How does an antibody grip a surface that is acidic in one place, basic in another and greasy in between? The site considered here, on an SH3 domain-containing protein from Ascaridoidea roundworms, combines a loop rich in aspartate, a loop bearing lysine, and strands that expose aromatic, aliphatic and charged side chains.

The target sequence is: MMTSSENNTSNAEHEIRNDDKTKQICRVLYDFNANADDEITIKAGDCVIIEGRINDDWLYGYTISDKSKTGRFPTTYVTQ

The starting binder is an antibody Fv, with heavy (HC) and light (LC) variable domains: VH: EVQLVESGGGLVQPGGSLRLSCAASGFTFRNQFLHWVRQSPGKGLEWVARINPGKGSTRYADSVKGRFTISADTSKNTAYLQMNSLRAEDTAIYYCSRRASRKIKGLKYWGQGTLVTVSS VL: DIQMTQSPILLSASVGDRVTITCRASQDIIKVLAWYQQRTNGSPRLLIYSASSRASGVPSRFSGSRSGTDFTLTISSLQPEDEADYYCQQSVLGPYTFGAGTKVEIK

Here is the predicted structure of the unmutated complex.
């Protein structure tokens, strides 16, 4: 990873950004009801757009039907 | 207009107890998660706990689990932080806070804070 | 827990300077990163959410950016009222951890 072009007008790197990638669409297998403010509710049969993977247990994204609902949901509750 | 007002801070001996209050106004209280965040000279800002007043669900930082209990009274639009078995490292300004919205994950609304000093 | 490593701890700069503060997450937090300003005797103030979005009422000289797990807060032209402590915070997964803070002083 290049140093930033940061603190002294120096030139930088800016190679590749994760958010440049095409987002994956997955189908929801099981209902998940949000229980924390960083979770979202998803319903079996819906589709979600994956923005990223937090860890082995959690993905982050939003439902196609309501992009204002953004948050984490269980990895095993959607097809990949 | 959203307002959060903390109260209940004070001086307490190690091992003692104290209950903080966060009086909320200007929004539908049961629909918003409320957070406690504390600030000490040595550690800066530290997230402590949060509650969903409508569902009663809670979460705690490991440093306070088993000693602190967050609760809410929707009839009074007030959240509480019961602090037991207090230690010197719990000395801090305690803030009540709330996100800007369900969509915006940042903590936009903050009270003025209430000082808790744990000292013998 | 997700650790947020913030640098520098202390930054001294002149009015008009471009100031850069960095925050590194110990794991992927996507873009779920906020920046706060705290002036002396004040409560924290939300500056940036979602890595790069300015909160309402925040001057345009404040901007945020992301490269992987590295996040940057930039003040394009430091003003006297920007003397404060600055904190990053992740909110992708609880506990919602903060960086240790950066003190910005005016020379």
């Amino acid at each position: 990873m290049m140093t930033s072009s940061e603190n002294n007008t120096s030139n930088a790197e800016h190679e590749i950004r994760n958010d440049d990638k095409t987002k994956q669409i997955c189908r929801v297998l099981y209902d998940f009801n949000a229980n924390a403010d960083d979770e979202i509710t998803i319903k079996a049969g819906d589709c979600v757009i994956i923005e990223g993977r937090i860890n082995d247990d959690w993905l982050y994204g939003y439902t196609i039907s309501d992009k204002s609902k953004t948050g984490r949901f269980p990895t095993t509750y959607v097809t990949q | 207009e959203v307002q959060l007002v903390e109260s209940g801070g004070g001086l307490v001996q190690p091992g003692g107890s104290l209950r903080l209050s966060c009086a909320a106004s200007g929004f539908t209280f049961r629909n918003q998660f409320l957070h406690w965040v504390r600030q000490s000279p040595g550690k800066g800002l530290e997230w402590v706990a949060r509650i969903n007043p409508g569902k009663g669900s809670t979460r705690y930082a490991d440093s306070v689990k088993g000693r602190f209990t967050i609760s809410a009274d929707t009839s009074k639009n007030t959240a509480y932080l019961q602090m037991n078995s207090l230690r010197a490292e719990d000395t801090a300004i305690y803030y009540c806070s709330r996100r800007a919205s369900r969509k915006i994950k940042g903590l936009k609304y903050w009270g003025q804070g209430t000082l808790v000093t744990v000292s013998s | 827990d997700i650790q947020m490593t913030q640098s520098p701890i202390l930054l001294s700069a002149s009015v008009g300077d471009r100031v850069t503060i960095t925050c590194r997450a110990s794991q992927d937090i996507i873009k779920v990163l906020a920046w706060y300003q705290q002036r002396t005797n004040g409560s924290p103030r939300l500056l940036i959410y979602s890595a790069s979005s300015r909160a309402s009422g925040v001057p345009s000289r404040f901007s945020g950016s992301r490269s992987g797990t590295d996040f940057t807060l930039t003040i394009s032209s430091l003003q006297p009222e920007d003397e404060a402590d600055y904190y990053c915070q992740q909110s992708v997964l609880g506990p919602y951890t903060f960086g240790a803070g950066t003190k910005v002083e005016i020379k």

Numbering runs sequentially along each chain, and residues without an HC or LC label belong to the target. Every complex here is a computed model, so the binding outcomes are predictions too, with nothing measured.

At the outset, HC Arg50 and HC Arg99 form salt bridges with Asp37, while LC Tyr96 hydrogen-bonds to Asp37 and Asp38. LC Ile30, Val32 and Val92 gather around Tyr60, and the HC CDR3 loop runs past Ser68, Lys69 and Thr70. This Fv is the current lead until a design improves on it.

The first design is LC p.Leu93Val + p.Gly94Gln, in CDR3, where the leucine rests against Arg72 and the glycine backbone hydrogen-bonds to Asp38. Carrying both, the binder forms a predicted interaction weaker than that of the current lead. The model cannot place it reliably, so its contacts are unknown. Valine may be too short, or glutamine may strain a backbone suited to glycine. Neither is kept.

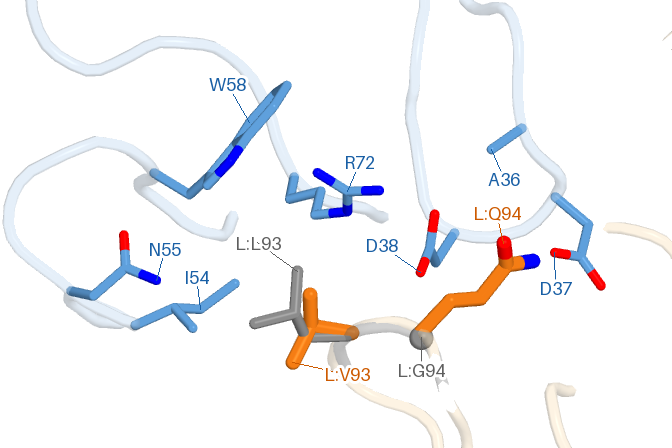
LC p.Leu93Val + p.Gly94Gln overlaid on the earlier pose near Asp38 and Arg72, with old side chains gray, new ones orange and target residues blue. Throughout, dashed lines are the polar contacts of just the one model drawn; some don't hold up in repeat predictions, and the text doesn't count them.

HC p.Phe33Trp + LC p.Val92Lys alters a CDR1 ring lying against Ala36 and Asp37, and a valine touching Ile54 and Tyr60. The pair seems to diminish predicted affinity sharply. No trustworthy pose emerges. A larger ring could crowd the acidic loop, and lysine would bring charge to a nonpolar patch, but the two effects cannot be separated.

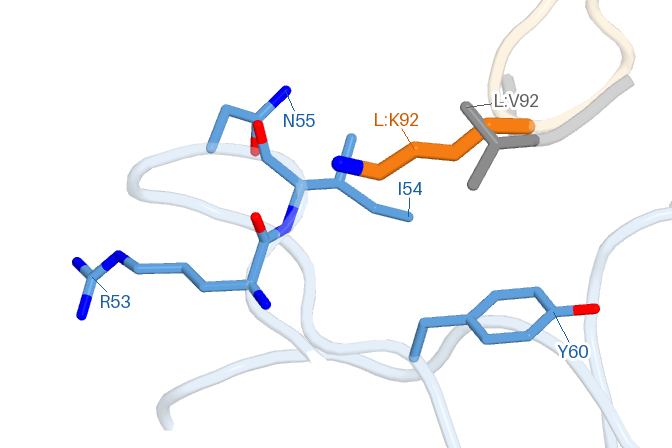
LC p.Val92Lys overlaid on the earlier pose beside Ile54 and Tyr60.

HC p.Phe33Asn changes that same ring over Ala36 and Asp37 on its own. The computed outcome for engagement of the target is essentially no change. Asparagine gives up Ala36 but touches Asp37 and hydrogen-bonds to it, so a polar contact plausibly makes up for lost surface. The current lead keeps phenylalanine.

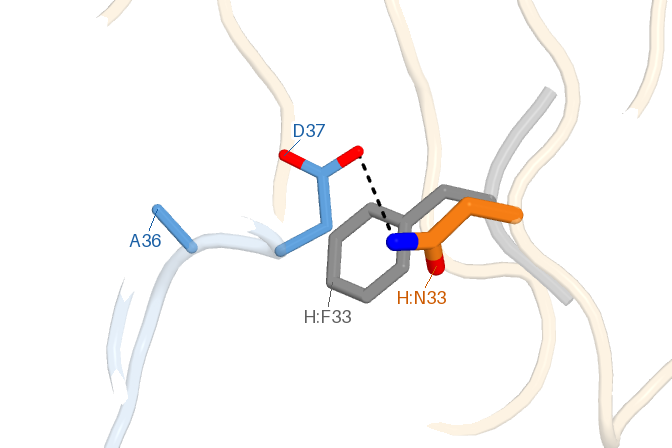
HC p.Phe33Asn with Ala36 and Asp37.

In CDR3, HC p.Arg102Pro replaces an arginine that leans on Lys69, putting two positive charges close together. It appears to improve modelled binding. Proline retains the Lys69 contact without the charge, which probably relieves repulsion, and its ring may also steady the loop. This design becomes the current lead.

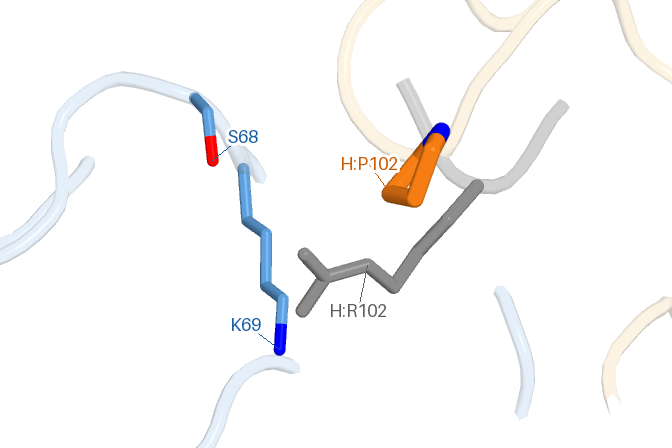
HC p.Arg102Pro with Ser68 and Lys69.

LC p.Lys31Arg + p.Leu93Ile involves a CDR1 lysine near the like-charged Lys23, and the leucine against Arg72. With this pair, the binder forms an interaction predicted to be stronger than that of the current lead. LC Arg31 has no lasting target contact, LC Ile93 still meets Arg72, and LC Tyr96 no longer nestles against Asp37. Less repulsion or a better nonpolar fit could each be responsible. Both replacements are carried forward.

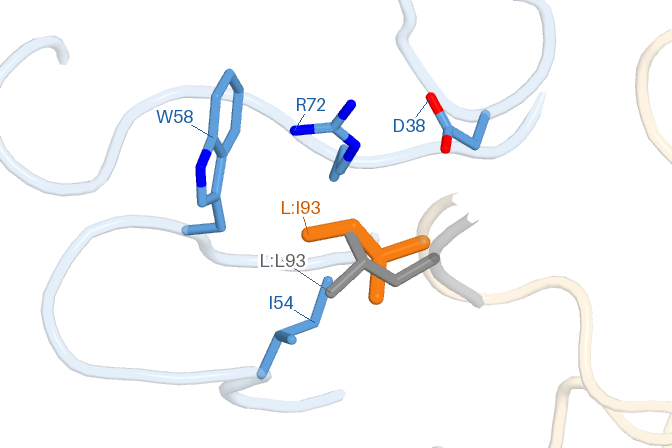
LC p.Leu93Ile among Asp38, Ile54, Trp58 and Arg72.

HC p.Lys105His changes a CDR3 lysine that hydrogen-bonds to the backbones of Asp37 and Thr70. The replacement seems to diminish computed affinity greatly. Histidine bonds to Tyr60 and Thr70, but the binder shifts, HC Pro102 leaves Lys69, and HC Lys103 loses Thr70. A short, mostly neutral ring probably cannot link the two target loops as a long, charged lysine does.

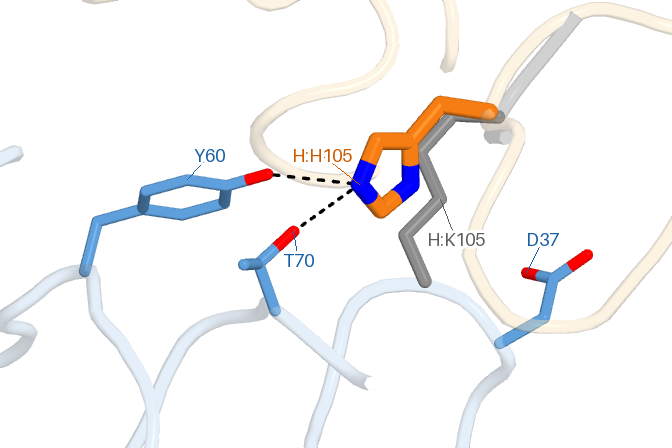
HC p.Lys105His with Asp37, Tyr60 and Thr70, the old binder overlaid on the new pose.

HC p.Phe33Ile returns to the ring that covers Ala36 and Asp37. The predicted outcome for target engagement is a large loss. Isoleucine touches only Asp37, and the binder moves, breaking hydrogen bonds from HC Ser57 to the Asn35 backbone and from HC Lys105 to the Asp37 backbone. Since asparagine is tolerated, greasiness is unlikely to be the requirement. Isoleucine branches close to the backbone and offers neither a flat face nor a side-chain hydrogen bond.

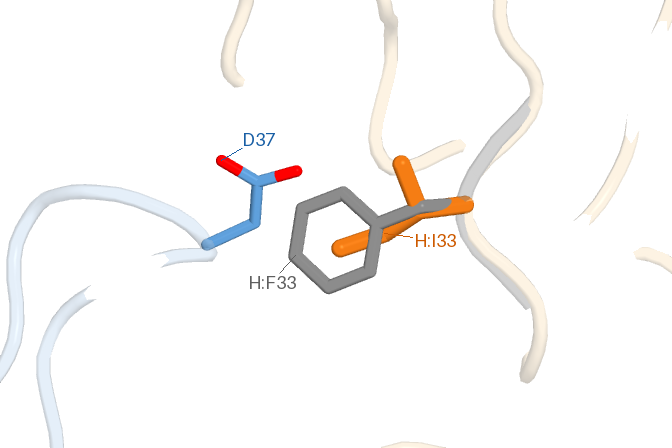
HC p.Phe33Ile with Asp37, the old binder overlaid on the new pose.

LC p.Ile93Asn puts an amide in place of the hydrocarbon lying against Arg72. It appears to impair modelled binding severely. Asparagine hydrogen-bonds to Arg72, and HC Arg59 gains a salt bridge with Asp38, yet these do not compensate. With Ile54 and Trp58 nearby, nonpolar bulk is probably worth more here than a polar bond that must compete with water.

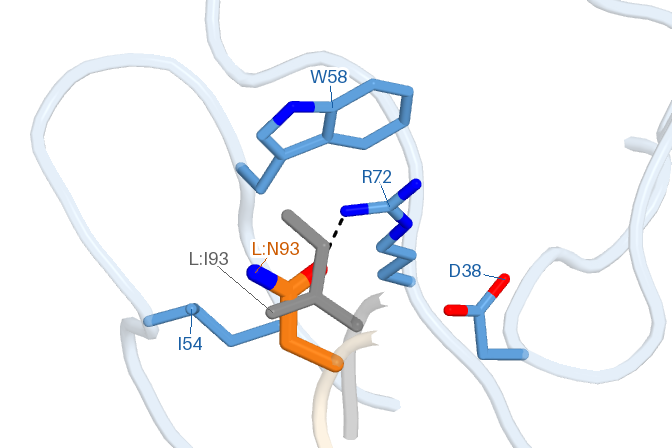
LC p.Ile93Asn among Asp38, Ile54, Trp58 and Arg72.

HC p.Lys103Glu reverses the charge of a residue that touches Ser68 and Thr70 and bonds to the latter through its own backbone. Carrying glutamate, the binder is expected to interact more strongly than the current lead does. HC Glu103 lies against Ser68 and Lys69 and hydrogen-bonds to the Thr70 backbone. The pose adjusts, bringing Asn35 into contact with HC Phe33 and HC Ser57, while the salt bridge from HC Arg50 to Asp37 is among the contacts lost. Negative charge likely suits the neighbourhood of Lys69, although no salt bridge forms between them. This is now the current lead.

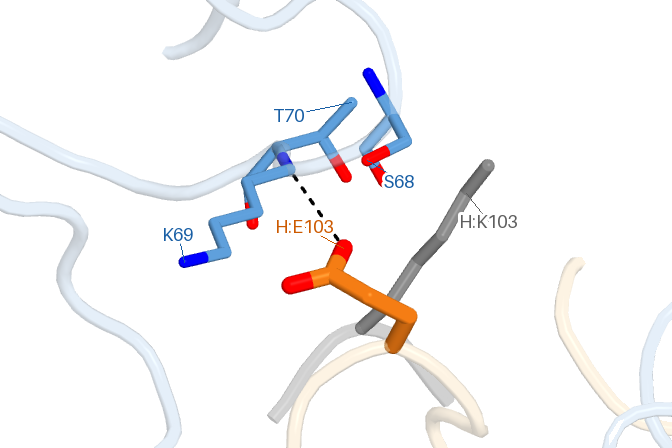
HC p.Lys103Glu with Ser68, Lys69 and Thr70, the old binder overlaid on the new pose.

LC p.Ser53Asn alters a CDR2 serine with no persistent target contact. It seems to leave predicted affinity intact. Asparagine finds no partner either, as might be expected at the margin of the interface, and is not adopted.

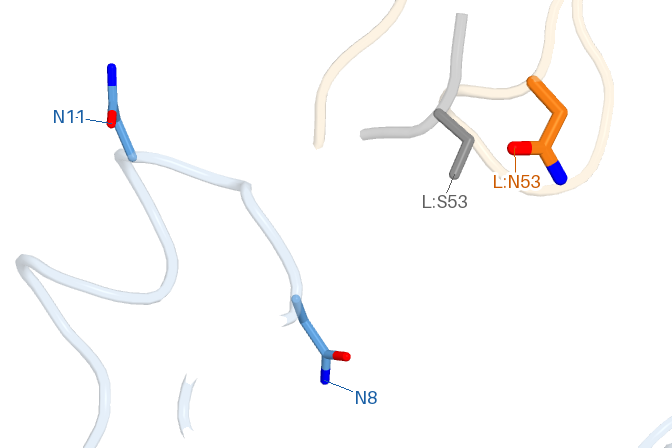
LC p.Ser53Asn with Asn8 and Asn11.

LC p.Arg31Lys restores the original residue where arginine has no regular partner. The computed outcome for engagement is no appreciable change. Lysine only grazes Glu51. This suggests that LC Ile93 supplied the earlier paired gain, though the surrounding design has since changed. Arginine stays.

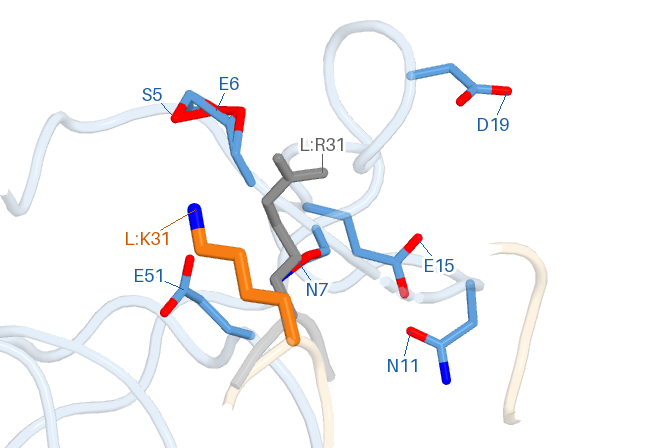
LC p.Arg31Lys with nearby residues including Glu15, Asp19 and Glu51.

LC p.Val92Leu + p.Tyr96Trp enlarges both the valine against Ile54 and Tyr60 and the tyrosine that touches and hydrogen-bonds to Asp38. The combination appears to impair predicted binding heavily. Leucine keeps the valine's partners, but tryptophan, lacking the hydroxyl, leaves Asp38 for Asp37. The binder shifts, and although LC Arg31 gains a salt bridge with Glu51, HC Arg99 loses its own with Asp37. Added bulk at either position could be the cause.

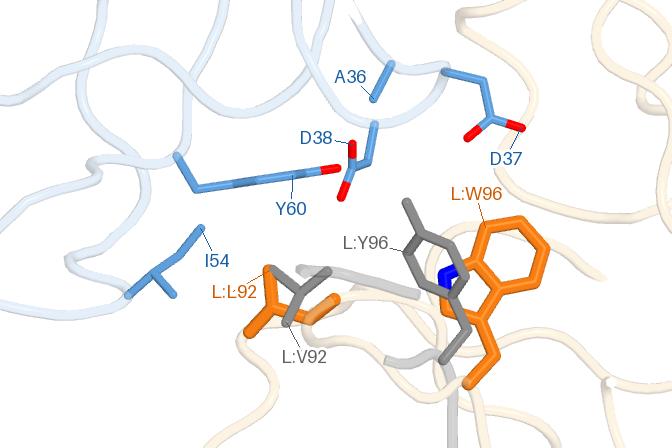
LC p.Val92Leu + p.Tyr96Trp with Asp37, Asp38, Ile54 and Tyr60, the old binder overlaid on the new pose.

LC p.Ser52Asn + p.Val92Leu combines a change at a CDR2 serine that stays clear of the target with the same replacement beside Ile54 and Tyr60. The resulting binder has a far weaker modelled interaction than the current lead. Asparagine makes no stable contact and leucine keeps both neighbours, but the pose moves, and HC Phe33 and HC Ser57 again lose contacts with Asn35. Leucine, common to both shifted designs, is the likelier cause, perhaps levering the Fv out of position, though it is never tested alone.

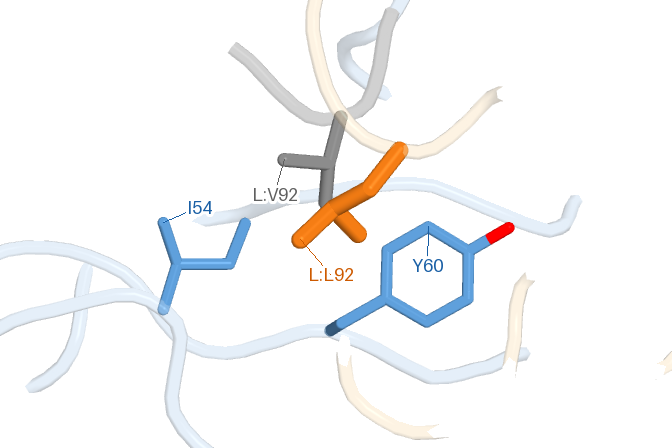
LC p.Val92Leu with Ile54 and Tyr60, the old binder overlaid on the new pose.

HC p.Gly54Lys adds a long side chain at a CDR2 position that does not engage the target. It seems to leave computed affinity about where it is. The lysine remains unpartnered, while HC Asn52 and HC Lys55 take over hydrogen bonding to Asn35 from HC Ser57, apparently an even trade. The current lead is unchanged.

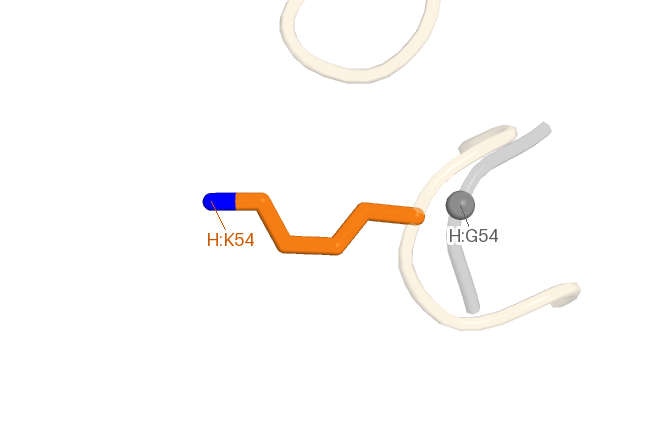
HC p.Gly54Lys, with no target residue close enough to draw.

HC p.Phe33Met + LC p.Val92Trp replaces the ring now spanning Asn35, Ala36 and Asp37, along with the valine on Ile54 and Tyr60. The predicted outcome for engagement is a steep loss. The model settles on no dependable arrangement. Tryptophan may overfill the valine's space, and flexible methionine may be a poor substitute for a ring, but neither is isolated.

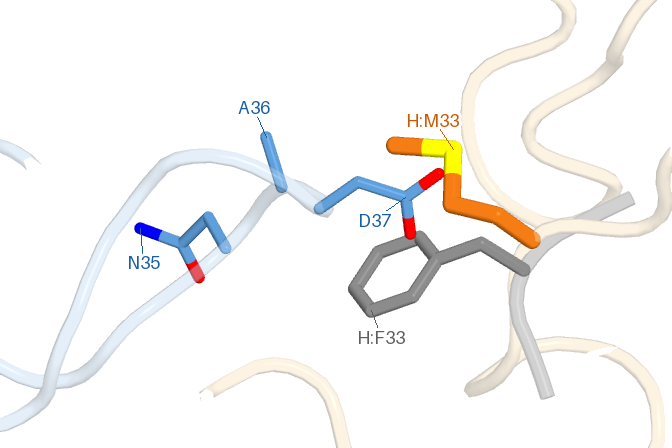
HC p.Phe33Met overlaid on the earlier pose with Asn35, Ala36 and Asp37.

The best design overall therefore carries HC p.Arg102Pro + p.Lys103Glu and LC p.Lys31Arg + p.Leu93Ile. It has a confidently modelled interface and is predicted to bind far better than the starting Fv.

Its sequence is: VH: EVQLVESGGGLVQPGGSLRLSCAASGFTFRNQFLHWVRQSPGKGLEWVARINPGKGSTRYADSVKGRFTISADTSKNTAYLQMNSLRAEDTAIYYCSRRASPEIKGLKYWGQGTLVTVSS VL: DIQMTQSPILLSASVGDRVTITCRASQDIIRVLAWYQQRTNGSPRLLIYSASSRASGVPSRFSGSRSGTDFTLTISSLQPEDEADYYCQQSVIGPYTFGAGTKVEIK

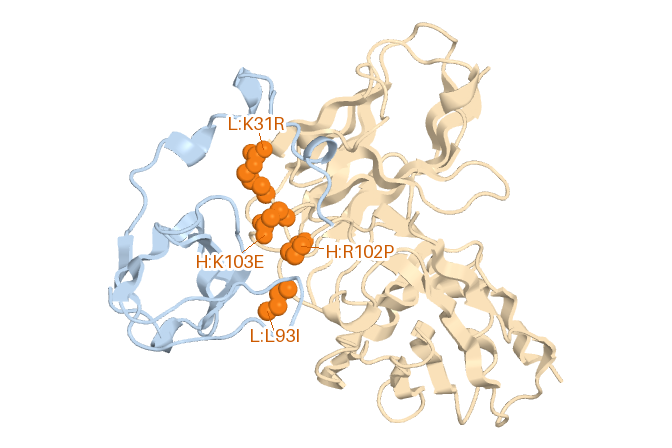
The final complex, with the target pale blue, the binder pale orange and side chains that differ from the start as orange spheres.

For this target, the predictions favor matching charge loop by loop. Around Asp37 and Asp38, the best design supplies HC Arg99 for a salt bridge and HC His35, LC Tyr96 and the LC Gly94 backbone for hydrogen bonds, with HC Ser57 holding Asn35. HC position 33 accepts phenylalanine or asparagine, but isoleucine is disfavored. Beside Lys69, the models prefer shedding positive charge, with proline at HC 102 and glutamate at HC 103, while HC 105 does better with lysine than histidine for holding Thr70.

On the strands, the predictions favor modest nonpolar side chains: LC Ile30, Val32 and Val92 around Tyr60, and LC Ile93 against Ile54, Trp58 and Arg72. They argue against a small polar residue at LC 93, and probably against enlarging LC Val92, though that evidence comes only from paired replacements. The changes at LC 31, LC 53 and HC 54 matter little on their own, and a new hydrogen bond is no assurance of a predicted gain when it costs a nonpolar contact or displaces neighbouring residues.